# Fitting a Two-Helix Minibinder to a Bacterial Response Regulator

The target is a DNA-binding response regulator from Bacillota, one of the proteins bacteria use to turn a sensed signal into a change in gene expression. The binder is a 64-residue minibinder.

Target sequence: MDKIGILIVDDHAVLRTGLRLLLDSQKDMEIIGETGSGMEALGMAADLKPRVILLDLSLDDINGLEILSELKAIDPYIKVLVLTMHDDEGYLHKVLEGGGDGYILKKAADIELITAIRAVNRDEIFLDPSLTRAVLRSIYNSNNRDAQEHSGDEDILSNREKEVLKLVALGYTNKQIADQLVVSIKTIESHKARIREKLNMNYRSDLVKYAIQKGILSKEEEK

Starting binder sequence: RRREEEKERELEELRREFLRERERILERERRFEGSDGDDDLDDALEDLGIAFFRRFFEIEEEFS

This is the structural model for those sequences.
């Protein structure tokens, strides 16, 4: 009785079918509307008062960034989660400036969408893990600090655990990590449990911070 | 263009294929009276949605 009401705004009908397939399986979610038109989305948001709007920026009828700010102006209760083909850091900054509550890549929706919807429903901001790294990196570079050098538990993790931590921090699923490292998913689960125990950290955000501080997560970019 | 039309045709075929599979899943679950099939149904539908996105973006990449 506390289902998350979702409005889908995307002009690609086949993609909207995929979103429905994925979200209909979730007991805490309900798609209460969908549209391919940004102008129609404004009226629907006012009428339906969704908790979360899934917004595509590449709409045919209006600039998606303009619609974003207008949607947020309707009701602060409404959360706007941007789904986009654009992995450009410039779009991320514009979305955050426009009041967007989340930003994920459409091709990562199978992995991230359900988690992102739940996060913005809790009034959190959700960013695609690959873009989170870029933002954190920009913050660290602009500060130009060496003050993050804490004491050296430098080799508490094995080389294999460092590899797993790096991929976890980049947002890869257990299956993706297992495939890349040519091991079983169970092996990855064991490595993650051991990493969390060794570092006394339970949240991915803590692991991302640790990986950046210790140089495990470098400036290397994903291909 | 011809490439764009071919892509849209493949995406529409994908859509129809997955909607048929969804209906088959729902039909199977309707046969099990009083079972705890709701969790199995939710898992099957979630797996279908995940598979759809993988196939969708494989097609998009093929034509990009």
């Amino acid at each position: 009785m506390d289902k998350i009401g979702i409005l889908i705004v995307d002009d690609h009908a086949v993609l909207r079918t995929g979103l429905r397939l994925l979200l209909d399986s979730q007991k805490d979610m309900e798609i209460i509307g969908e549209t391919g038109s940004g102008m129609e989305a404004l009226g629907m948001a006012a009428d339906l008062k969704p908790r979360v709007i899934l917004l595509d920026l590449s709409l045919d009828d209006i600039n998606g960034l303009e619609i974003l700010s207008e949607l947020k102006a309707i009701d602060p209760y409404i959360k706007v989660l941007v789904l986009t083909m654009h992995d450009d850091e410039g779009y991320l900054h514009k979305v955050l400036e426009g009041g967007g509550d989340g930003y994920i890549l459409k091709k990562a929706a199978d992995i991230e969408l359900i988690t992102a919807i739940r996060a913005v429903n809790r009034d959190e901001i959700f960013l695609d893990p690959s873009l989170t790294r870029a933002v954190l990196r920009s913050i660290y570079n602009s500060n130009n600090r060496d003050a993050q050098e804490h004491s050296g538990d430098e080799d508490i993790l094995s080389n294999r655990e460092k590899e797993v931590l790096k991929l976890v921090a980049l947002g890869y699923t257990n299956k993706q990590i297992a495939d890349q490292l040519v091991v079983s998913i169970k092996t990855i689960e064991s490595h993650k449990a051991r990493i969390r125990e060794k570092l006394n950290m339970n949240y991915r955000s803590d692991l991302v911070k640790y990986a950046i501080q210790k140089g495990i997560l470098s400036k290397e970019e994903e291909k | 263009r011809r490439r764009e039309e071919e892509k849209e045709r493949e995406l529409e075929e994908l859509r129809r294929e997955f909607l048929r599979e969804r209906e088959r899943i729902l039909e199977r679950e309707r046969r099990f009276e009083g079972s705890d099939g709701d969790d199995d149904l939710d898992d099957a539908l979630e797996d279908l949605g995940i598979a759809f996105f993988r196939r969708f973006f494989e097609i998009e990449e093929e034509f990009s």

Structures and outcomes alike are computed here; none comes from an experiment.

How does the starting design sit? Two binder helices lie against a target surface made largely of helices. From helix 1, Leu11, Arg15 and Leu19 meet the target's Val14 and Thr17, while Arg22 pairs with the target's Asp24. From helix 2, Asp39 and Asp42 face the target's Lys27, and Leu45 rests on its Ser25. Further along, Phe52 and Phe53 cover leucines and Gly18 of the target, Ile50 meets its Asp110, and Phe56 and Phe57 reach His12, Val14, Leu15, Met85, Lys106 and Lys107.

Each design below changes two binder residues and is compared with the parent sequence, the best design so far.

## 1. F56L and F57Y

Problem: Phe56 in helix 2 lies on the target's His12, Val14 and Leu15, and its neighbor Phe57 covers Met85, Lys106 and Lys107. What happens if the first becomes leucine and the second tyrosine?

Solution: The modelled interface deteriorates sharply, and the parent sequence stays. The model no longer places the binder reliably, so new contacts cannot be read. One possible reason is that leucine, lacking a ring, fills less of the space Phe56 occupied.

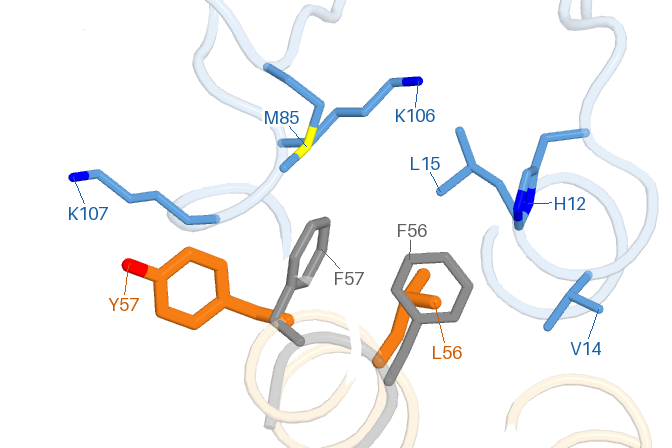
Binder edits F56L and F57Y beside the target's His12, Val14, Leu15, Met85, Lys106 and Lys107, with old side chains gray, new ones orange and target residues blue. Throughout, dashed lines are the polar contacts of just the one model drawn; some don't hold up in repeat predictions, and the text doesn't count them.

## 2. R15W and F57A

Problem: Arg15 in helix 1 rests on the target's Val14 and Thr17 and hydrogen-bonds to Thr17. Phe57 again covers Met85 and the two lysines. Can tryptophan replace the arginine while alanine replaces the phenylalanine?

Solution: This design is computed to be strongly unfavorable, so the parent sequence is kept. Its placement is too uncertain to compare contacts. Alanine probably leaves much of the Phe57 site uncovered, though the pair cannot be separated.

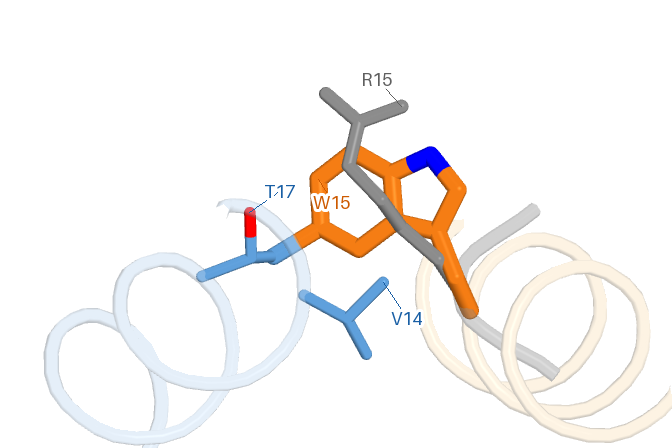
Binder edit R15W beside the target's Val14 and Thr17.

## 3. E46G and I50E

Problem: Glu46, in helix 2, lies at the margin of the target's Leu22, Ser25, Gln26 and Ile114. Ile50, one turn on, meets Asp110. What if they become glycine and glutamate?

Solution: The prediction puts this design level with the parent sequence, which is retained. Gly46 keeps only a faint contact with Ser25, Glu50 still meets Asp110, and the binder's Asp39 loses its salt bridge with Lys27. Glutamate and Asp110 are both acidic, so some repulsion is likely, but the contacts don't explain why the result is even.

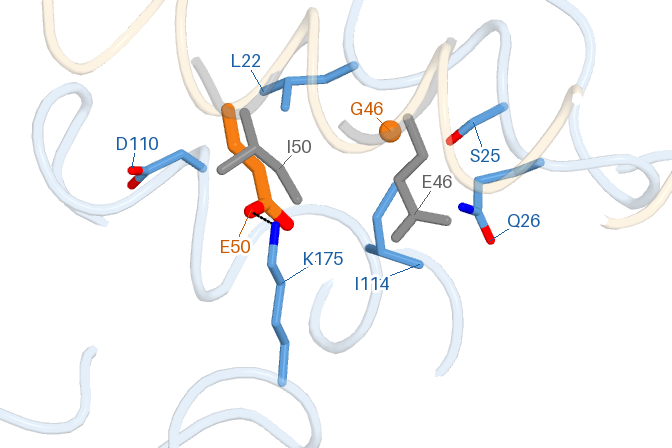
Binder edits E46G and I50E beside the target's Leu22, Ser25, Gln26, Asp110 and Ile114.

## 4. I50K and E60I

Problem: Ile50 is still a greasy side chain against the target's acidic Asp110. Glu60, near the end of helix 2, only grazes His12. What do lysine at 50 and isoleucine at 60 do?

Solution: The modelled interface improves, and both edits are carried into a new parent sequence. Lys50 stays on Asp110, and Ile60 makes a slight contact with Met85, while Asp39 again loses its salt bridge with Lys27. Opposite charges at Lys50 and Asp110 offer a plausible reason, although Ile60 may contribute.

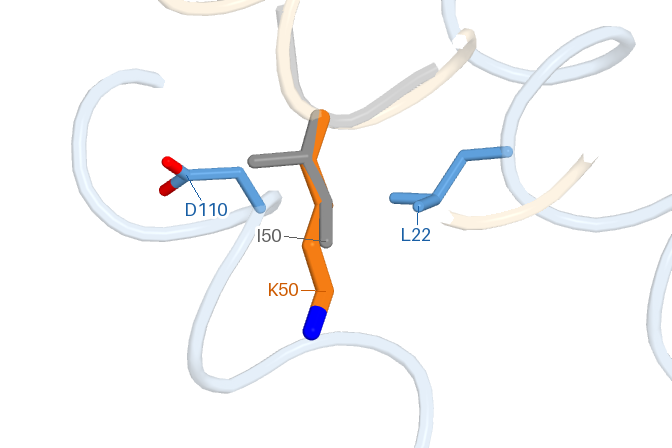
Binder edit I50K beside the target's Leu22 and Asp110.

## 5. G49A and I60F

Problem: Gly49 in helix 2 passes close to the target's Leu21 and Leu22, and Ile60 lightly touches Met85. Would alanine and phenylalanine, both larger, serve better?

Solution: The design comes out behind in the prediction, and the parent sequence stands. Yet Ala49 now presses on both leucines and Phe60 on Met85. What disappears is a hydrogen bond from the binder's Glu46 to Gln26. Perhaps the added bulk disturbs the fit nearby; the gained contacts alone would not suggest this result.

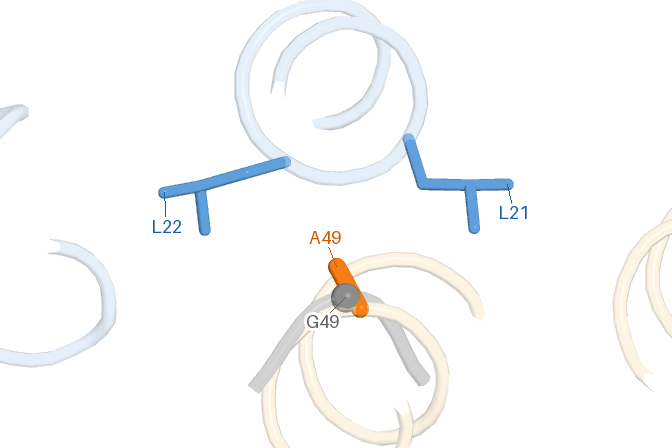
Binder edit G49A beside the target's Leu21 and Leu22.

## 6. F56L and F57W

Problem: Phe56 covers the target's His12, Val14 and Leu15; Phe57 covers Met85, Lys106 and Lys107. What if leucine takes position 56 while tryptophan, a larger aromatic, takes 57?

Solution: This pair is computed to be unfavorable, and the parent sequence remains. Trp57 holds all three of its predecessor's contacts. Leu56 keeps only light touches on Val14 and Leu15 and loses His12, and Glu46 gives up its hydrogen bond to Gln26. The smaller leucine is the likelier weakness, but the design does not isolate it.

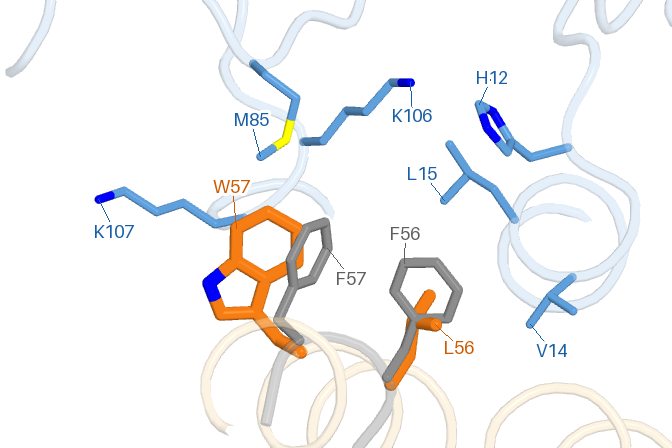
Binder edits F56L and F57W beside the target's His12, Val14, Leu15, Met85, Lys106 and Lys107.

## 7. F18L and F56M

Problem: Phe18 in helix 1 skims the target's Leu21, and Phe56 keeps its place on His12, Val14 and Leu15. Can leucine and methionine, both hydrophobic but without rings, stand in?

Solution: The modelled interface deteriorates badly, so neither edit is kept. With no dependable placement, the new contacts stay unknown. Losing two aromatic rings may cost shape and bulk, but which loss matters more is open.

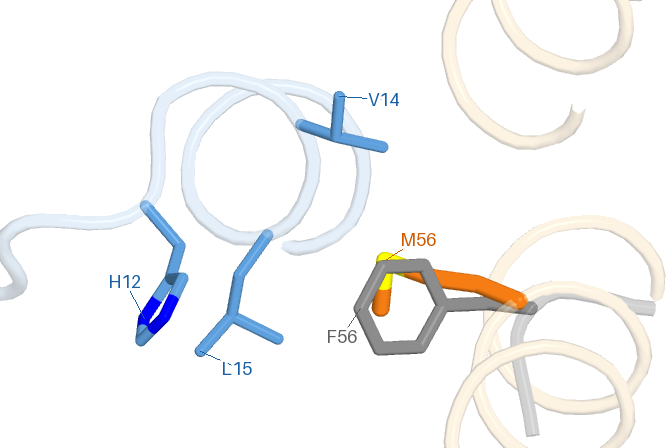
Binder edit F56M beside the target's His12, Val14 and Leu15.

## 8. F56Y and F57Y

Problem: The two phenylalanines at 56 and 57 share one stretch of the target, from His12 to Lys107. What if both keep their rings but gain a hydroxyl, as tyrosines?

Solution: The design falls far behind in the prediction, and the parent sequence holds. Tyr56 still lies on Val14 and Leu15 but loses His12, while Tyr57 retains Met85 and both lysines. Such a small change in contacts does not account for so large a drop. The added polar groups may fit poorly among hydrophobic neighbors.

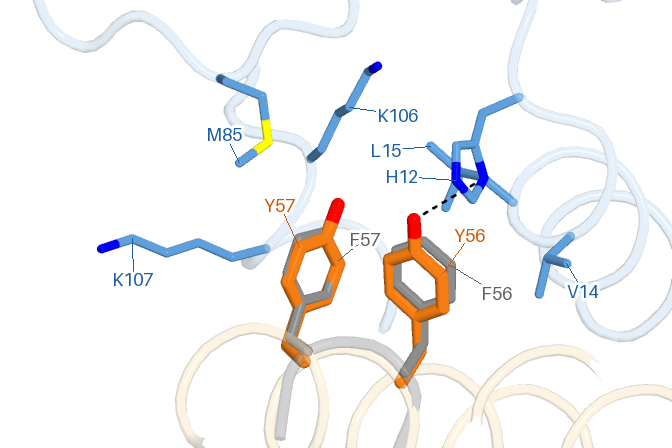
Binder edits F56Y and F57Y beside the target's His12, Val14, Leu15, Met85, Lys106 and Lys107.

## 9. D42L and K50P

Problem: Asp42 in helix 2 forms a salt bridge with the target's Lys27, and Lys50 in the same helix meets Asp110. What follows from leucine at 42 and proline at 50?

Solution: The pair is computed to be strongly unfavorable; the parent sequence goes on unchanged. No trustworthy interface remains to inspect. Proline commonly disrupts a helix when placed inside one, a likely contributor here, though leucine also removes the charge facing Lys27.

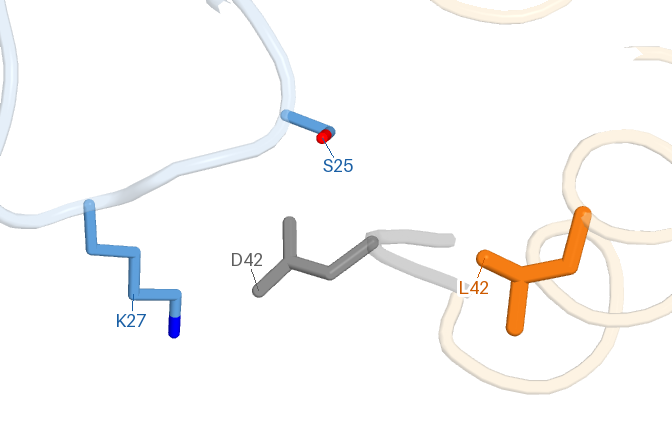
Binder edit D42L laid onto the earlier design's pose, beside the target's Ser25 and Lys27.

## 10. R22N and F53L

Problem: Arg22 in helix 1 rests on the target's Leu21 and pairs with Asp24. Phe53 in helix 2 covers Leu15, Gly18, Leu19, Leu22 and Ala109. Can the shorter asparagine and leucine do these jobs?

Solution: The design comes out ahead in the prediction, and both edits enter the parent sequence. Asn22 keeps Leu21 but gives up the salt bridge. Leu53 leaves Leu15, keeps its other contacts and adds Asp110. Nearby, the binder's Phe52 gains Thr17, Arg54 gains Asp110 and Phe57 gains Leu15. The smaller side chains may allow a closer overall fit, but the credit cannot be divided.

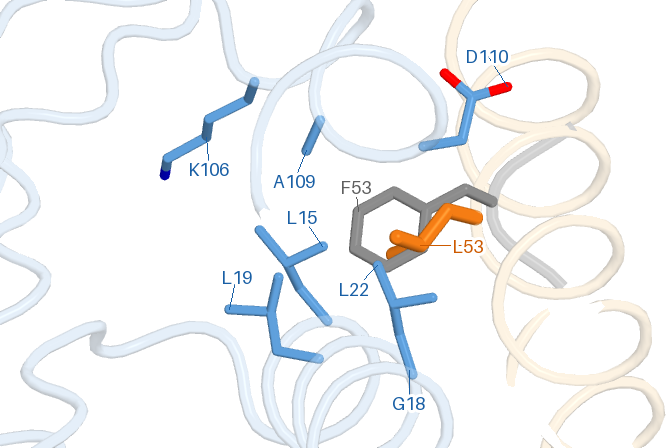
Binder edit F53L beside the target's Leu15, Gly18, Leu19, Leu22, Lys106, Ala109 and Asp110.

## 11. R15K and N22D

Problem: Arg15 lies across the target's Val14 and Thr17, and Asn22 rests on Leu21. What if lysine keeps the positive charge at 15 and aspartate brings a negative one to 22?

Solution: The modelled interface deteriorates, and the parent sequence stays. Lys15 holds Thr17 but loses Val14; Asp22 still reaches Leu21. Lysine's slimmer end may cover less surface than arginine's, though the edit at 22 could also be to blame.

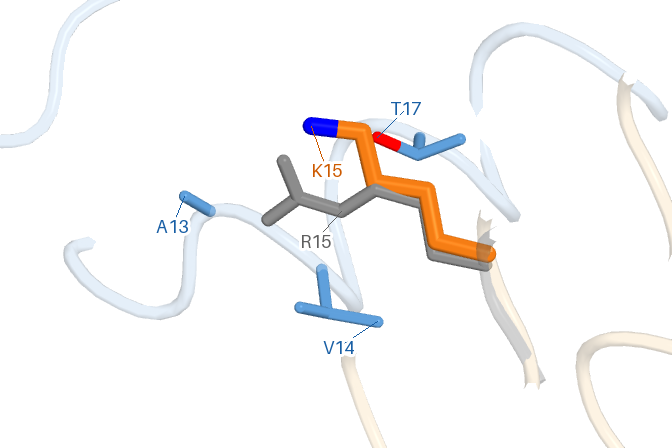
Binder edit R15K beside the target's Ala13, Val14 and Thr17.

## 12. E12D and L19H

Problem: Glu12 in helix 1 brushes the target's Val14, and Leu19, two turns along, sits on Thr17. Are aspartate and histidine workable replacements?

Solution: This design lands far behind in the prediction, leaving the parent sequence in place. Neither new residue holds a lasting contact with the target. Histidine is more polar than leucine, which probably suits this packing position less well, but the shortened acid at 12 changes too.

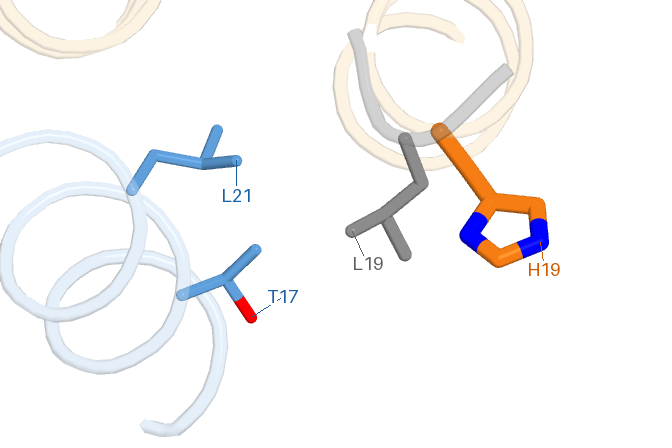
Binder edit L19H beside the target's Thr17 and Leu21.

## 13. R15M and F57R

Problem: Arg15 covers the target's Val14 and Thr17, while Phe57 now spans Leu15, Met85, Lys106 and Lys107. What if methionine replaces the arginine and arginine replaces the phenylalanine?

Solution: The combination is computed to be strongly unfavorable and is not carried forward. The model gives no dependable placement, so contacts cannot be compared. A positive arginine near two target lysines probably meets repulsion, though the methionine's share is unknown.

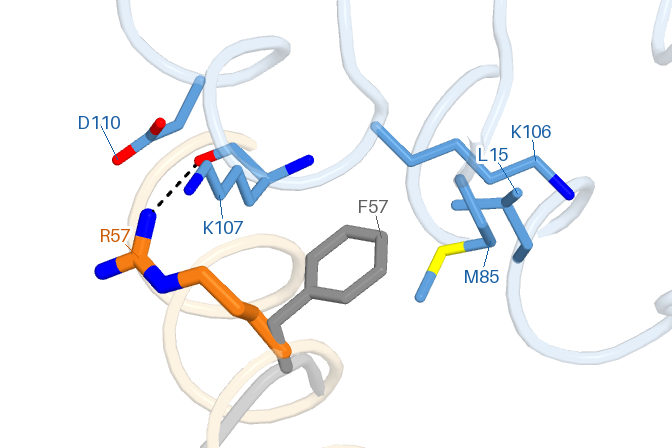
Binder edit F57R beside the target's Leu15, Met85, Lys106, Lys107 and Asp110.

## 14. D38E and D42Y

Problem: Asp38, at the start of helix 2, has no lasting contact with the target, while Asp42 forms a salt bridge with Lys27. What do a longer acid at 38 and an aromatic ring at 42 change?

Solution: The modelled interface improves, and both edits join the parent sequence. Glu38 now reaches Lys27. Tyr42 trades the salt bridge for contact with both Lys27 and Ser25. A likely reason is that two longer side chains cover more of this edge, but their effects are not separated.

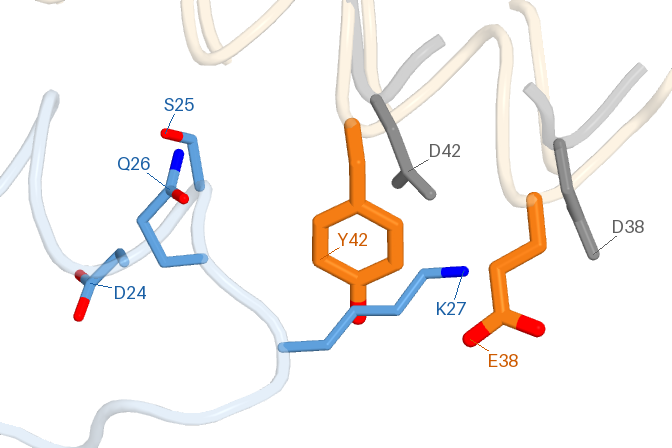
Binder edits D38E and D42Y beside the target's Asp24, Ser25, Gln26 and Lys27.

## 15. E33P and G49A

Problem: Glu33 sits in the loop between the helices, away from the target. Gly49 runs close to Gly18, Leu21 and Leu22. What do proline in the loop and alanine in the helix bring?

Solution: The prediction finds no real difference, so the parent sequence is kept. Pro33 still touches nothing on the target, and Ala49 settles on Leu21 and Leu22. Meanwhile the binder's Leu53 loses the target's Leu19, and Arg54 loses Asp110. Gains and losses may simply offset each other.

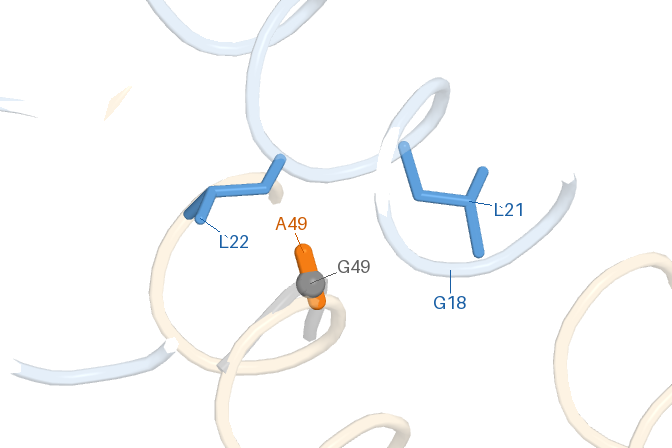
Binder edit G49A beside the target's Gly18, Leu21 and Leu22.

## 16. L11A and F56M

Problem: Leu11 in helix 1 rests on the target's Val14, which Phe56 also covers, along with His12 and Leu15. What if these become alanine and methionine?

Solution: The modelled interface deteriorates severely, and the parent sequence is unchanged. The binder's position becomes too uncertain to read. Both edits alter hydrophobic cover over Val14, and alanine's small size probably hurts, but neither edit can be singled out.

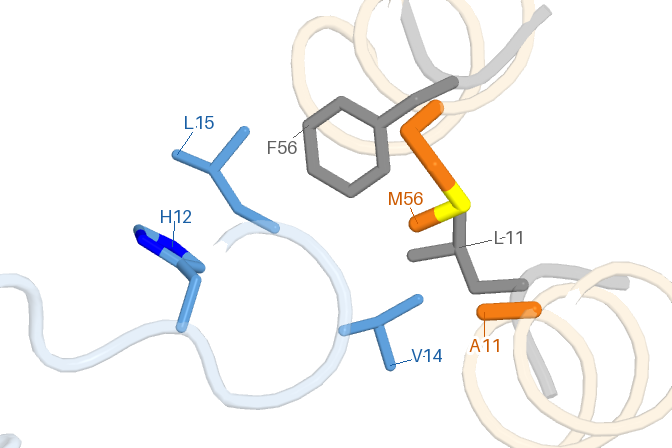
Binder edits L11A and F56M beside the target's His12, Val14 and Leu15.

## 17. Y42Q and F57H

Problem: Tyr42 covers the target's Ser25 and Lys27, and Phe57 covers Leu15, Met85, Lys106 and Lys107. Can polar glutamine and histidine take over?

Solution: The design comes out behind in the prediction, and the parent sequence stands. Gln42 keeps Lys27 but loses Ser25. The side chain of His57 hydrogen-bonds to the backbone of Lys106 and still covers both lysines, but Leu15 and Met85 are lost. One new polar contact probably does not repay the lost hydrophobic cover.

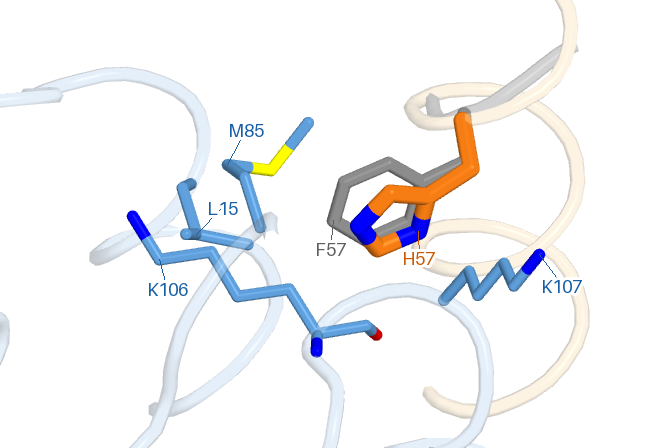
Binder edit F57H beside the target's Leu15, Met85, Lys106 and Lys107.

## The best design

The best design overall is the parent sequence set by D38E and D42Y, which also carries I50K, E60I, R22N and F53L. Its modelled interface is far better than that of the starting design.

Final binder sequence: RRREEEKERELEELRREFLRENERILERERRFEGSDGEDDLYDALEDLGKAFLRRFFEIIEEFS

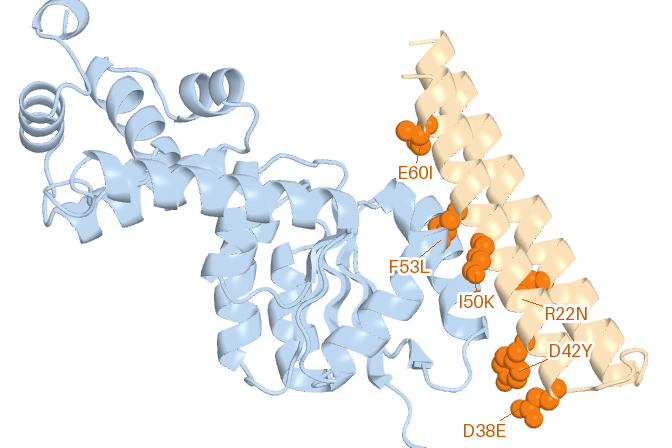
The whole final complex, with the target pale blue, the binder pale orange and the side chains that differ from the start shown as orange spheres.

## What this target wants from a binder

The predictions favor a hydrophobic center with charge placed at its edges. Binder positions 56 and 57 do much of the work, and phenylalanine is the safest choice at both. Leucine, methionine and tyrosine at 56 all accompany losses, as do tyrosine, alanine, tryptophan, arginine and histidine at 57. Every one of those edits came with a partner, so tryptophan at 57, which kept its contacts, remains an open question.

Position 53 takes leucine well, alongside asparagine at 22. In helix 1, leucine at 11 and 19 and arginine at 15 are worth keeping: every replacement tried belonged to an unfavorable pair. Glycine at 49 needs no filling, since alanine there accompanies one loss and one even result.

At the edges, lysine at 50 suits the target's Asp110. Glutamate there drew level and proline accompanied a large loss, each with a partner edit. Near Lys27, glutamate at 38 and tyrosine at 42 are favored together, while leucine or glutamine at 42 appears only in unfavorable pairs.

What should a designer avoid? Chiefly, shrinking the hydrophobic contacts at 11 and 56, adding positive charge beside Lys106 and Lys107, and placing proline within helix 2. These remain expectations from modelling, and single edits would be needed to assign each effect.